Designing a minibinder for a Paenibacillus HTH LytTR-type domain

The target is an HTH LytTR-type domain-containing protein from Paenibacillus.

Target sequence: MDLMTEILGQRIYDGEIDGDQFDTFKLGEVFFVDIFQPKKNYHIPRFHTTKGLFTFITTLEACKQIFLPLGFVALDVNNLVNVEHIREVTKTFYAITAHFEGGYTANVAKGKLPLVEHLLKKG

Starting minibinder: QKSFEEEFSELVEKAIKNNDPKDFIEVLVFQQKSSSKEKQKEFKKVLKKSASKFSKALEEKSNQ

Computed backbone of the complex, before any changes:
């Protein structure tokens, strides 16, 4: 598996799975993966990419085996982030947030800040 | 002789049943080796059919 490897993913639109809408995205186009719950008892991986939001039949653990060797890191309990795609990191009293193209955001656990501290927006 | 759809479906079902990262990676490898536009239609059919089982398996693991 490398950054040019493609996944045929199912689109997520407006917080829901868009039934028949599939497209391919490359591993290198993924900003981050998290887990989201579009309905009760339905937790799925969500790929945030340059082409939008997708899901695929996989787990976060399987994603770690694919993405960690490619330089992705876990910045919080339920995410896996390509730090090369982070535009900036902001910190408030309540949260540390990684910001991406297209307005996507990923949470950064307090203990993970050192991994992305060089991206922190300077006042 | 197994059809392409049957072979892919078996890989997806195995991955869901075992919930092992190696089996999910095998699903991706199979998709890469066989990805033509005609075969993408078969992939979509299997993925759509399997979504409910996969969601249920993820739910059971997430609660542990």
């Amino acid at each position: 598996m490398d950054l040019m490897t493609e996944i045929l993913g199912q689109r997520i639109y407006d917080g829901e799975i868009d039934g028949d809408q599939f497209d391919t995205f490359k591993l290198g186009e993924v900003f981050f993966v998290d887990i989201f719950q579009p309905k009760k008892n339905y937790h799925i991986p969500r790929f945030h990419t340059t082409k939008g939001l997708f899901t695929f039949i996989t787990t976060l653990e399987a994603c770690k085996q694919i993405f960690l060797p490619l330089g992705f890191v876990a910045l919080d309990v339920n995410n896996l982030v390509n730090v090369e795609h982070i535009r900036e990191v902001t910190k408030t009293f309540y949260a540390i947030t990684a910001h991406f193209e297209g307005g996507y955001t990923a949470n950064v656990a307090k203990g993970k800040l050192p991994l992305v501290e060089h991206l922190l927006k300077k006042g | 002789q197994k059809s392409f759809e049957e072979e892919f479906s078996e890989l997806v079902e195995k991955a869901i049943k075992n919930n092992d990262p190696k089996d999910f990676i095998e699903v991706l490898v199979f998709q890469q080796k066989s990805s033509s536009k005609e075969k993408q239609k078969e992939f979509k059919k299997v993925l759509k059919k399997s979504a409910s089982k996969f969601s249920k398996a993820l739910e059971e693991k997430s609660n542990q």

All structures and effects on binding described here are computed, not measured.

1. For binding to the target, Q31L is predicted to be detrimental. In the starting design, Q31 on the binder's second helix hydrogen-bonds to the backbone of target L8 and rests against target L8 and F56. Leucine cannot make that bond, and its shorter, branched side chain may fit the site less well. The variant cannot be placed reliably on the target, so Q31 stays.

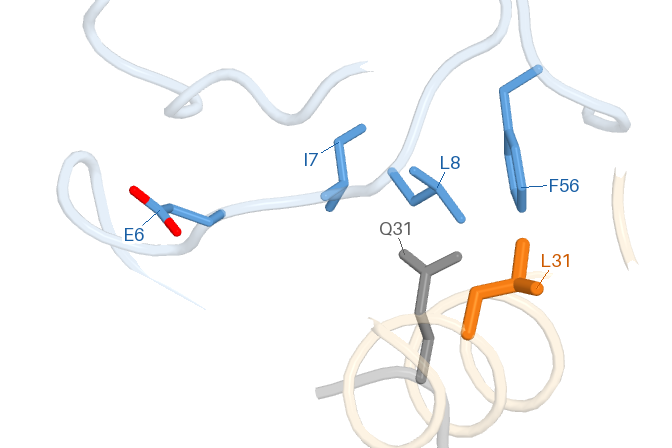
Q31L beside target E6, I7, L8 and F56, with the old side chain in gray, the new one in orange and target residues in blue. Each close-up shows one of several predicted models, with close polar atoms joined by dashes; the text goes by what most predictions agree on, which may be fewer bonds.

2. P21L renders the binder far less potent at binding the target in the prediction. Binder P21, at the start of helix 2, lies against target E61, A62 and Q65, and with leucine there the binding mode becomes uncertain. Proline is compact and suits the first turn of a helix, so leucine may both crowd the target and weaken this local structure. The mutation is discarded.

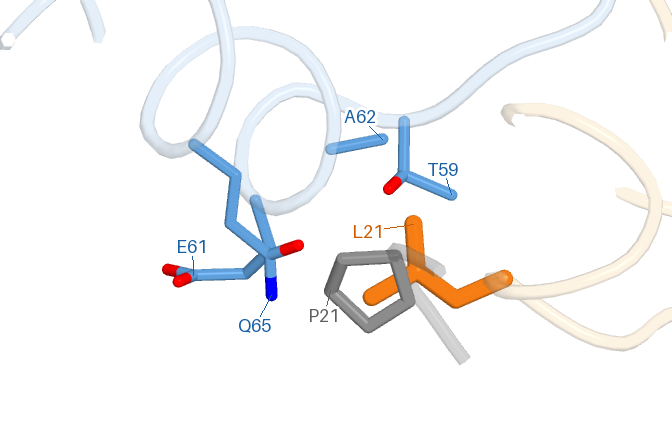
P21L near target T59, E61, A62 and Q65.

3. Swapping in F24Y is expected to leave the binder a stronger binder of the target. Both aromatic rings, projecting from helix 2, cover target I57, T58 and T59. The added hydroxyl may suit the partly polar surface of the threonines, but no new hydrogen bond appears, and the contacts do not explain the gain. This variant becomes the best design so far.

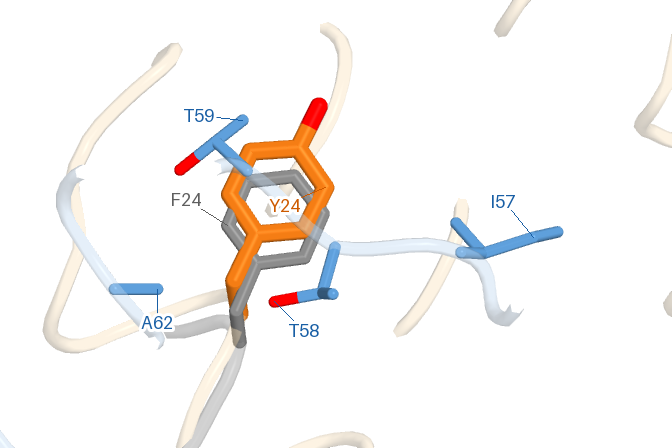
F24Y with target I57, T58, T59 and A62.

4. The modelled grip of the variant carrying I25K, S35M and Q40D loosens sharply. Beforehand, binder I25 on helix 2 touches target Q65 and I66, binder S35 sits in a loop without a lasting contact, and binder Q40 on helix 3 meets target L8. Afterwards, no dependable complex emerges. An aspartate next to a leucine could be costly, but the three mutations cannot be judged separately, and all are dropped.

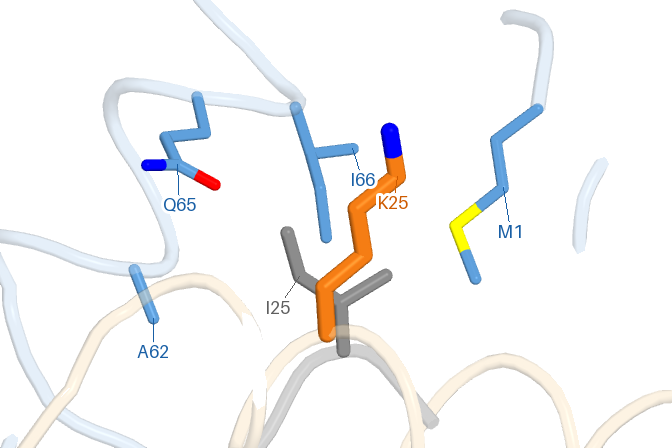
I25K near target M1, A62, Q65 and I66.

5. For predicted binding to the target, A51R is highly beneficial. The small alanine on binder helix 3 only grazes target Y42, whereas arginine hydrogen-bonds to target Q10 and Y42 and lies along target I17. Its length and polar tip probably let it bridge a gap that alanine leaves open. Elsewhere, binder I16 meets target I57, binder F54 meets target Y42, and binder S55 hydrogen-bonds to target K39. R51 joins Y24 in the best design so far.

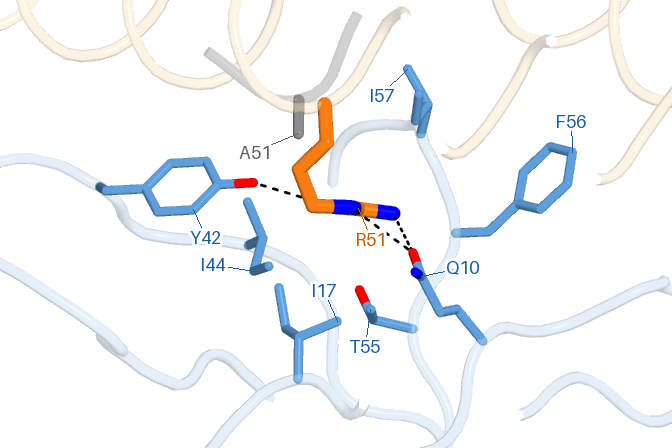
A51R among target Q10, I17, Y42, I44, T55, F56 and I57.

6. S62E renders the binder more potent at binding the target, according to the model. Serine, near the end of binder helix 3, reaches only target N41. Glutamate extends to target Y42 and H43 as well, hydrogen-bonding to the backbone of both and to the H43 side chain, while binder E59 gains a backbone hydrogen bond with target N41. A carboxylate is a good acceptor for a loop's exposed amide groups, which likely accounts for the improvement. E62 is carried forward.

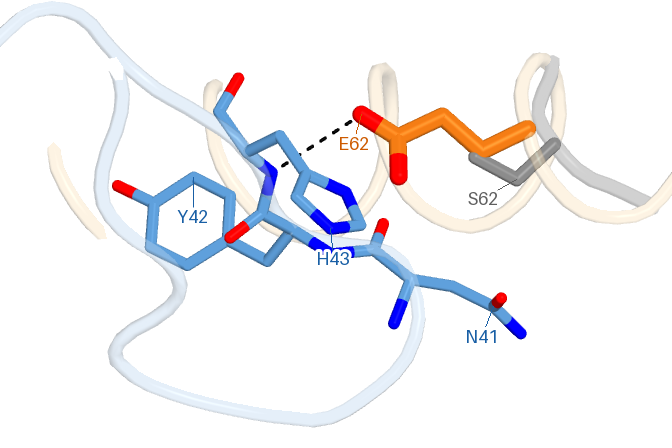
S62E beside target N41, Y42 and H43.

7. Swapping in S50G, L58I and E59P together is predicted to leave a much weaker binder. All three lie on binder helix 3, where position 50 only brushes target I57 before and after. Position 58 moves from target Y42 to target I35, and position 59 gives up its salt bridge to target K39 and its backbone bond to target N41. Binder R51, F54 and S55 also lose links to target Y42 or K39, although new backbone bonds form with target H43. Glycine and proline both destabilize helices, so helix 3 may be distorted or displaced. No single mutation can be blamed, and none is kept.

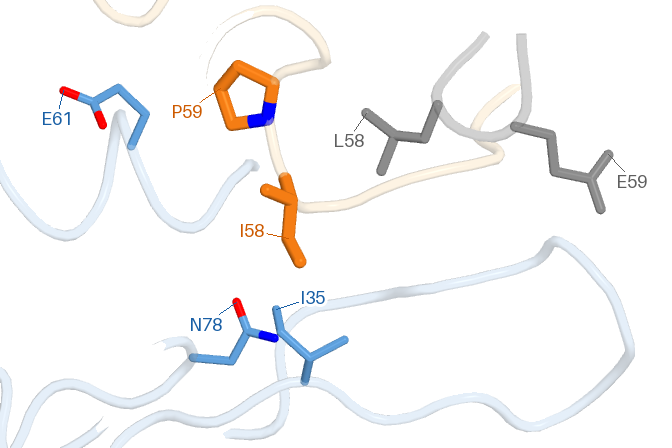
E59P and L58I with target I35, E61 and N78, the old binder overlaid on the new pose.

8. The computed grip of the D20E variant on the target loosens greatly. Binder D20, in the loop before helix 2, has no persistent contact with the target, yet the variant yields no trustworthy binding mode. Contacts do not explain this. Aspartate often caps the start of a helix, a job that the longer glutamate does less well, so the cause may lie within the binder. D20 stays.

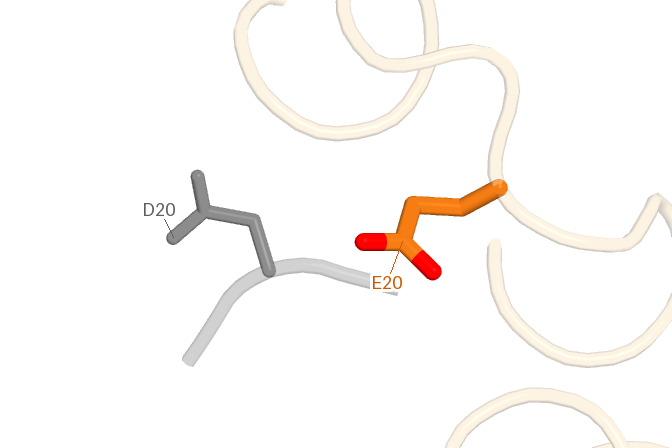
D20E, with the variant overlaid on the earlier design's pose and no target residue close enough to show.

9. For binding to the target, S55G is predicted to be strongly detrimental. Binder S55 on helix 3 hydrogen-bonds to target K39 and sits against target Y42, while glycine keeps only a faint contact with that tyrosine. The hydrogen bonds from binder R51 to target Y42, binder E59 to target N41, and binder E62 to the target Y42 backbone disappear too. A more flexible helix that has lost its link to target K39 probably holds this whole loop less well. The mutation is set aside.

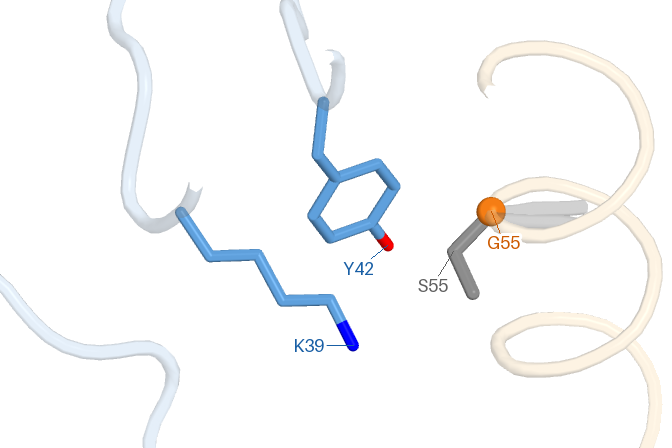
S55G next to target K39 and Y42.

10. Q32I renders the binder much less potent at binding the target in the model. Binder Q32 on helix 2 touches target T5 and hydrogen-bonds to the backbone of target E6. Isoleucine contacts target M1, T5 and I7 but cannot form that bond. Other helix 2 contacts rearrange, binder I16 leaves target I57, and binder R51 loses its bond to target Y42. The added nonpolar contact seems a poor exchange for a polar anchor that positions the binder, and Q32 is retained.

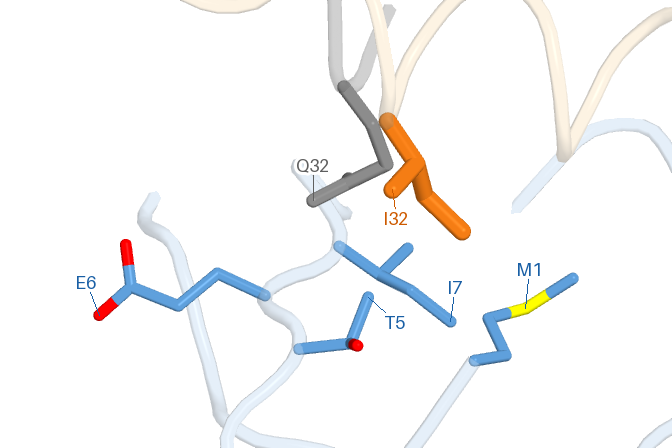
Q32I with target M1, T5, E6 and I7.

11. Swapping in I25K, V29E and S55E is expected to make a stronger binder of the target. On binder helix 2, K25 keeps the contact with target I66 and trades target Q65 for M1, while position 29 still only skims target M1. On helix 3, E55 stays against target Y42 and replaces serine's hydrogen bond to target K39 with a salt bridge. Binder Y24 and L28 also reach target A62 and F67, respectively. The charge pair is a plausible source of the gain, though it is not tested alone. I25K also appears in variant 4, so lysine here is evidently tolerable in the right company. All three mutations enter the best design so far.

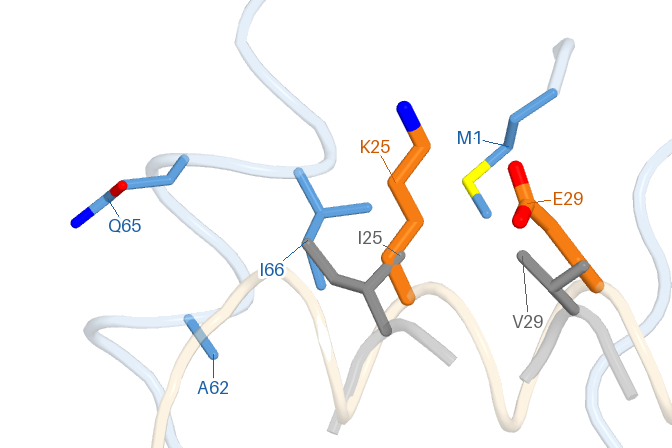
I25K and V29E near target M1, A62, Q65 and I66.

12. The predicted grip of the variant with V27G, K48R and E62N loosens markedly. Glycine on binder helix 2 abandons valine's contact with target F56. On helix 3, R48 still touches target F22 but lacks lysine's salt bridge to target D20, and N62 bonds to the backbone of target N41 in place of glutamate's bonds to target Y42 and H43. Each mutation removes an interaction, so any or all could be responsible. The set is rejected.

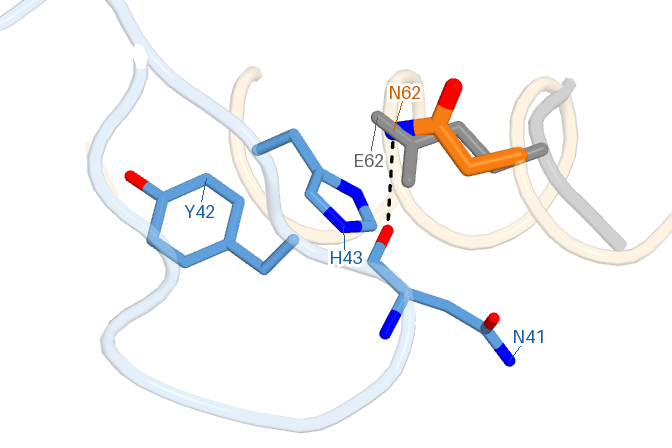
E62N beside target N41, Y42 and H43.

13. For computed binding to the target, E5K is essentially neutral. Neither glutamate nor lysine at this position on binder helix 1 engages the target, which probably explains why reversing the charge matters so little. The best design so far keeps E5.

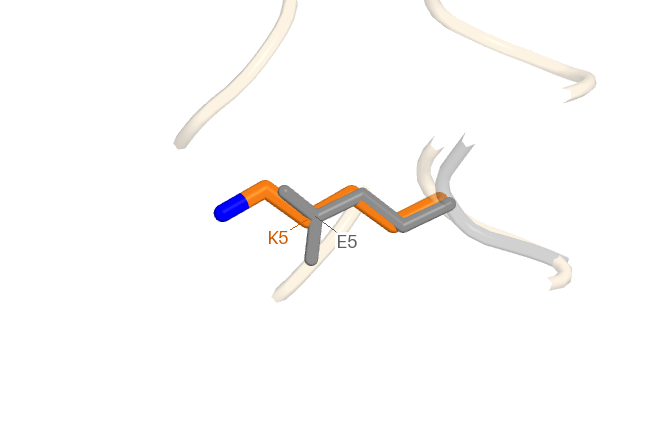
E5K, with no target residue near enough to be drawn.

14. Together, I16R, Q31G and E59M render the binder less potent at binding the target in the prediction. Arginine on binder helix 1 loses isoleucine's contact with target I57. G31 gives up the hydrogen bond and side-chain contact with target L8, and M59 lies against target K39 and Y42 without glutamate's salt bridge. Binder Q32 also loses its bond to target E6. New contacts, including a bond from binder S35 to the target L8 backbone, apparently fail to compensate. The loss cannot be assigned to one mutation, and none is adopted.

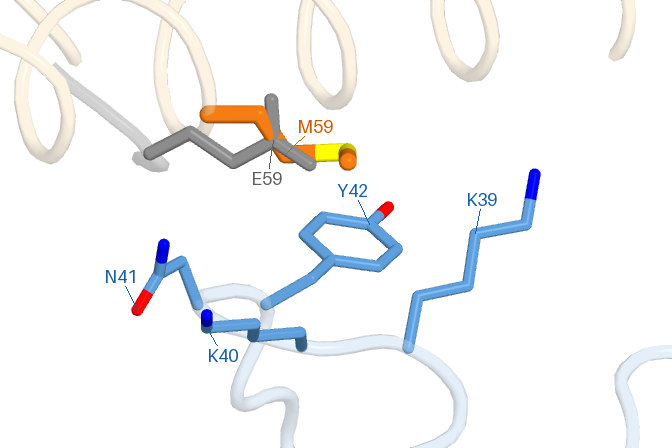
E59M with target K39, K40, N41 and Y42.

15. Swapping in Q31M is predicted to leave an about equally good binder of the target. Methionine forfeits glutamine's hydrogen bond to the backbone of target L8 but nestles against target L8 and F56. The bond therefore looks replaceable. Leucine fares worse in variant 1, albeit in an earlier design, which suggests that binder position 31 prefers a long, unbranched side chain. With no clear gain, Q31 remains.

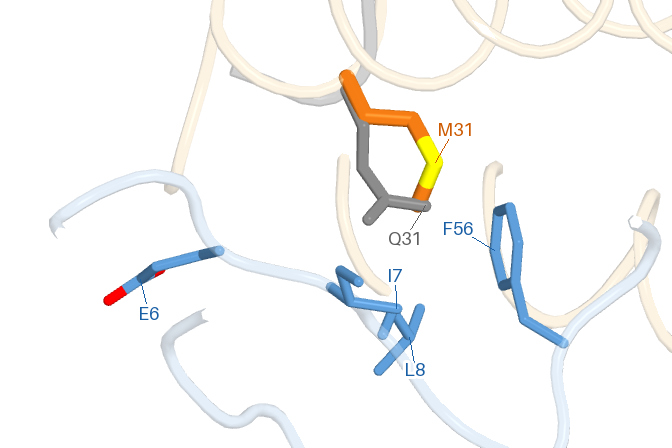
Q31M beside target E6, I7, L8 and F56.

16. The modelled grip of the L58V variant neither tightens nor loosens appreciably. Leucine and valine on binder helix 3 both lean on target Y42, so a smaller nonpolar group seems sufficient. This also hints that the similarly branched L58I is not the main problem in variant 7. L58 is kept.

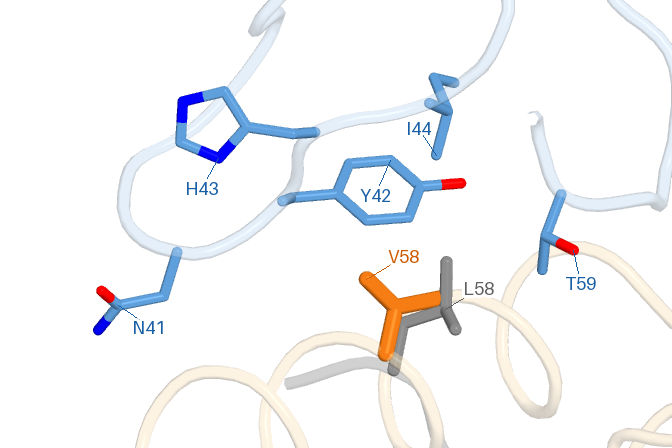
L58V near target N41, Y42, H43, I44 and T59.

17. For binding to the target, the combination of K25Q, Q31M and E59F is predicted to be roughly neutral. Binder Q25 touches target M1 and I66 just as lysine does, and binder M31 again lies against target L8 and F56. Binder F59 loses the salt bridge to target K39 but contacts target K40 and N41, with a backbone hydrogen bond to the latter. Unless opposing effects cancel, neither charge, at binder position 25 or 59, seems essential. The best design so far is unchanged.

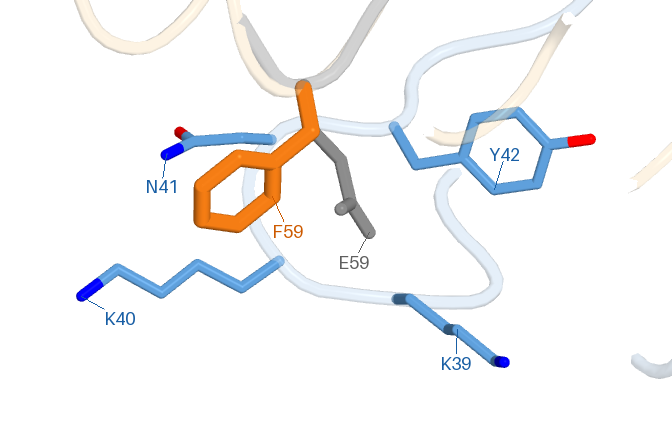
E59F with target K39, K40, N41 and Y42.

18. L47A renders the binder far less potent at binding the target, as computed. From binder helix 3, L47 fills a hydrophobic patch formed by target L8, F22, F56 and I57. Alanine reaches only target F22, and binder R51 loses its hydrogen bond to target Y42. The smaller side chain likely leaves a cavity at the heart of the interface, so L47 stays.

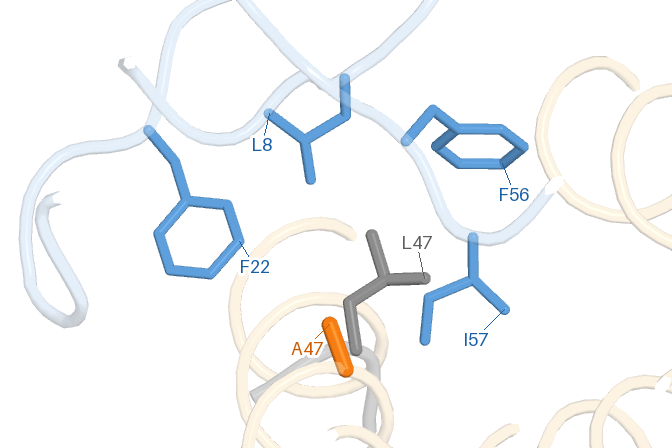
L47A among target L8, F22, F56 and I57.

The best design overall is variant 11, which carries F24Y, I25K, V29E, A51R, S55E and S62E. It is predicted to bind far better than the starting design, with a confidently modelled interface.

Final sequence: QKSFEEEFSELVEKAIKNNDPKDYKEVLEFQQKSSSKEKQKEFKKVLKKSRSKFEKALEEKENQ

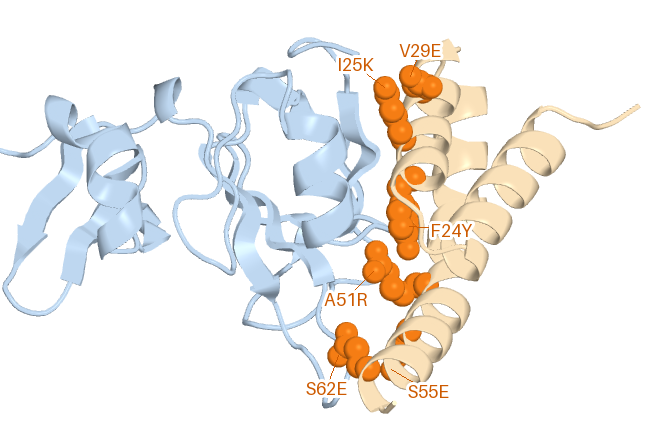
The final complex, with the target in pale blue, the binder in pale orange and side chains that differ from the start as orange spheres.

The predictions favor a hydrophobic center surrounded by long polar side chains. Binder L47 should stay large enough to fill the patch at target L8, F22, F56 and I57, supported by binder I16, V27, L28 and F54. Tyrosine is preferred over phenylalanine at binder position 24, over target I57 to T59. Along the target's E6 to L8 strand, the predictions favor the backbone hydrogen bond from binder Q32, and glutamine or methionine at binder position 31.

On helix 3, the largest predicted gain comes from binder R51, which bonds to target Q10 and Y42; its link to Y42 vanishes in several of the poorest variants. Binder E62 suits the backbone of the target's Y42 and H43, and the favored design also pairs binder E55 with target K39 and binder K48 with target D20. Binder positions 5 and 58, and probably 25 and 59, allow some variation. The predictions argue against putting glycine or proline within the contacting helices, shrinking binder L47, placing leucine at binder position 31 or isoleucine at 32, and disturbing binder D20 and P21 at the start of helix 2.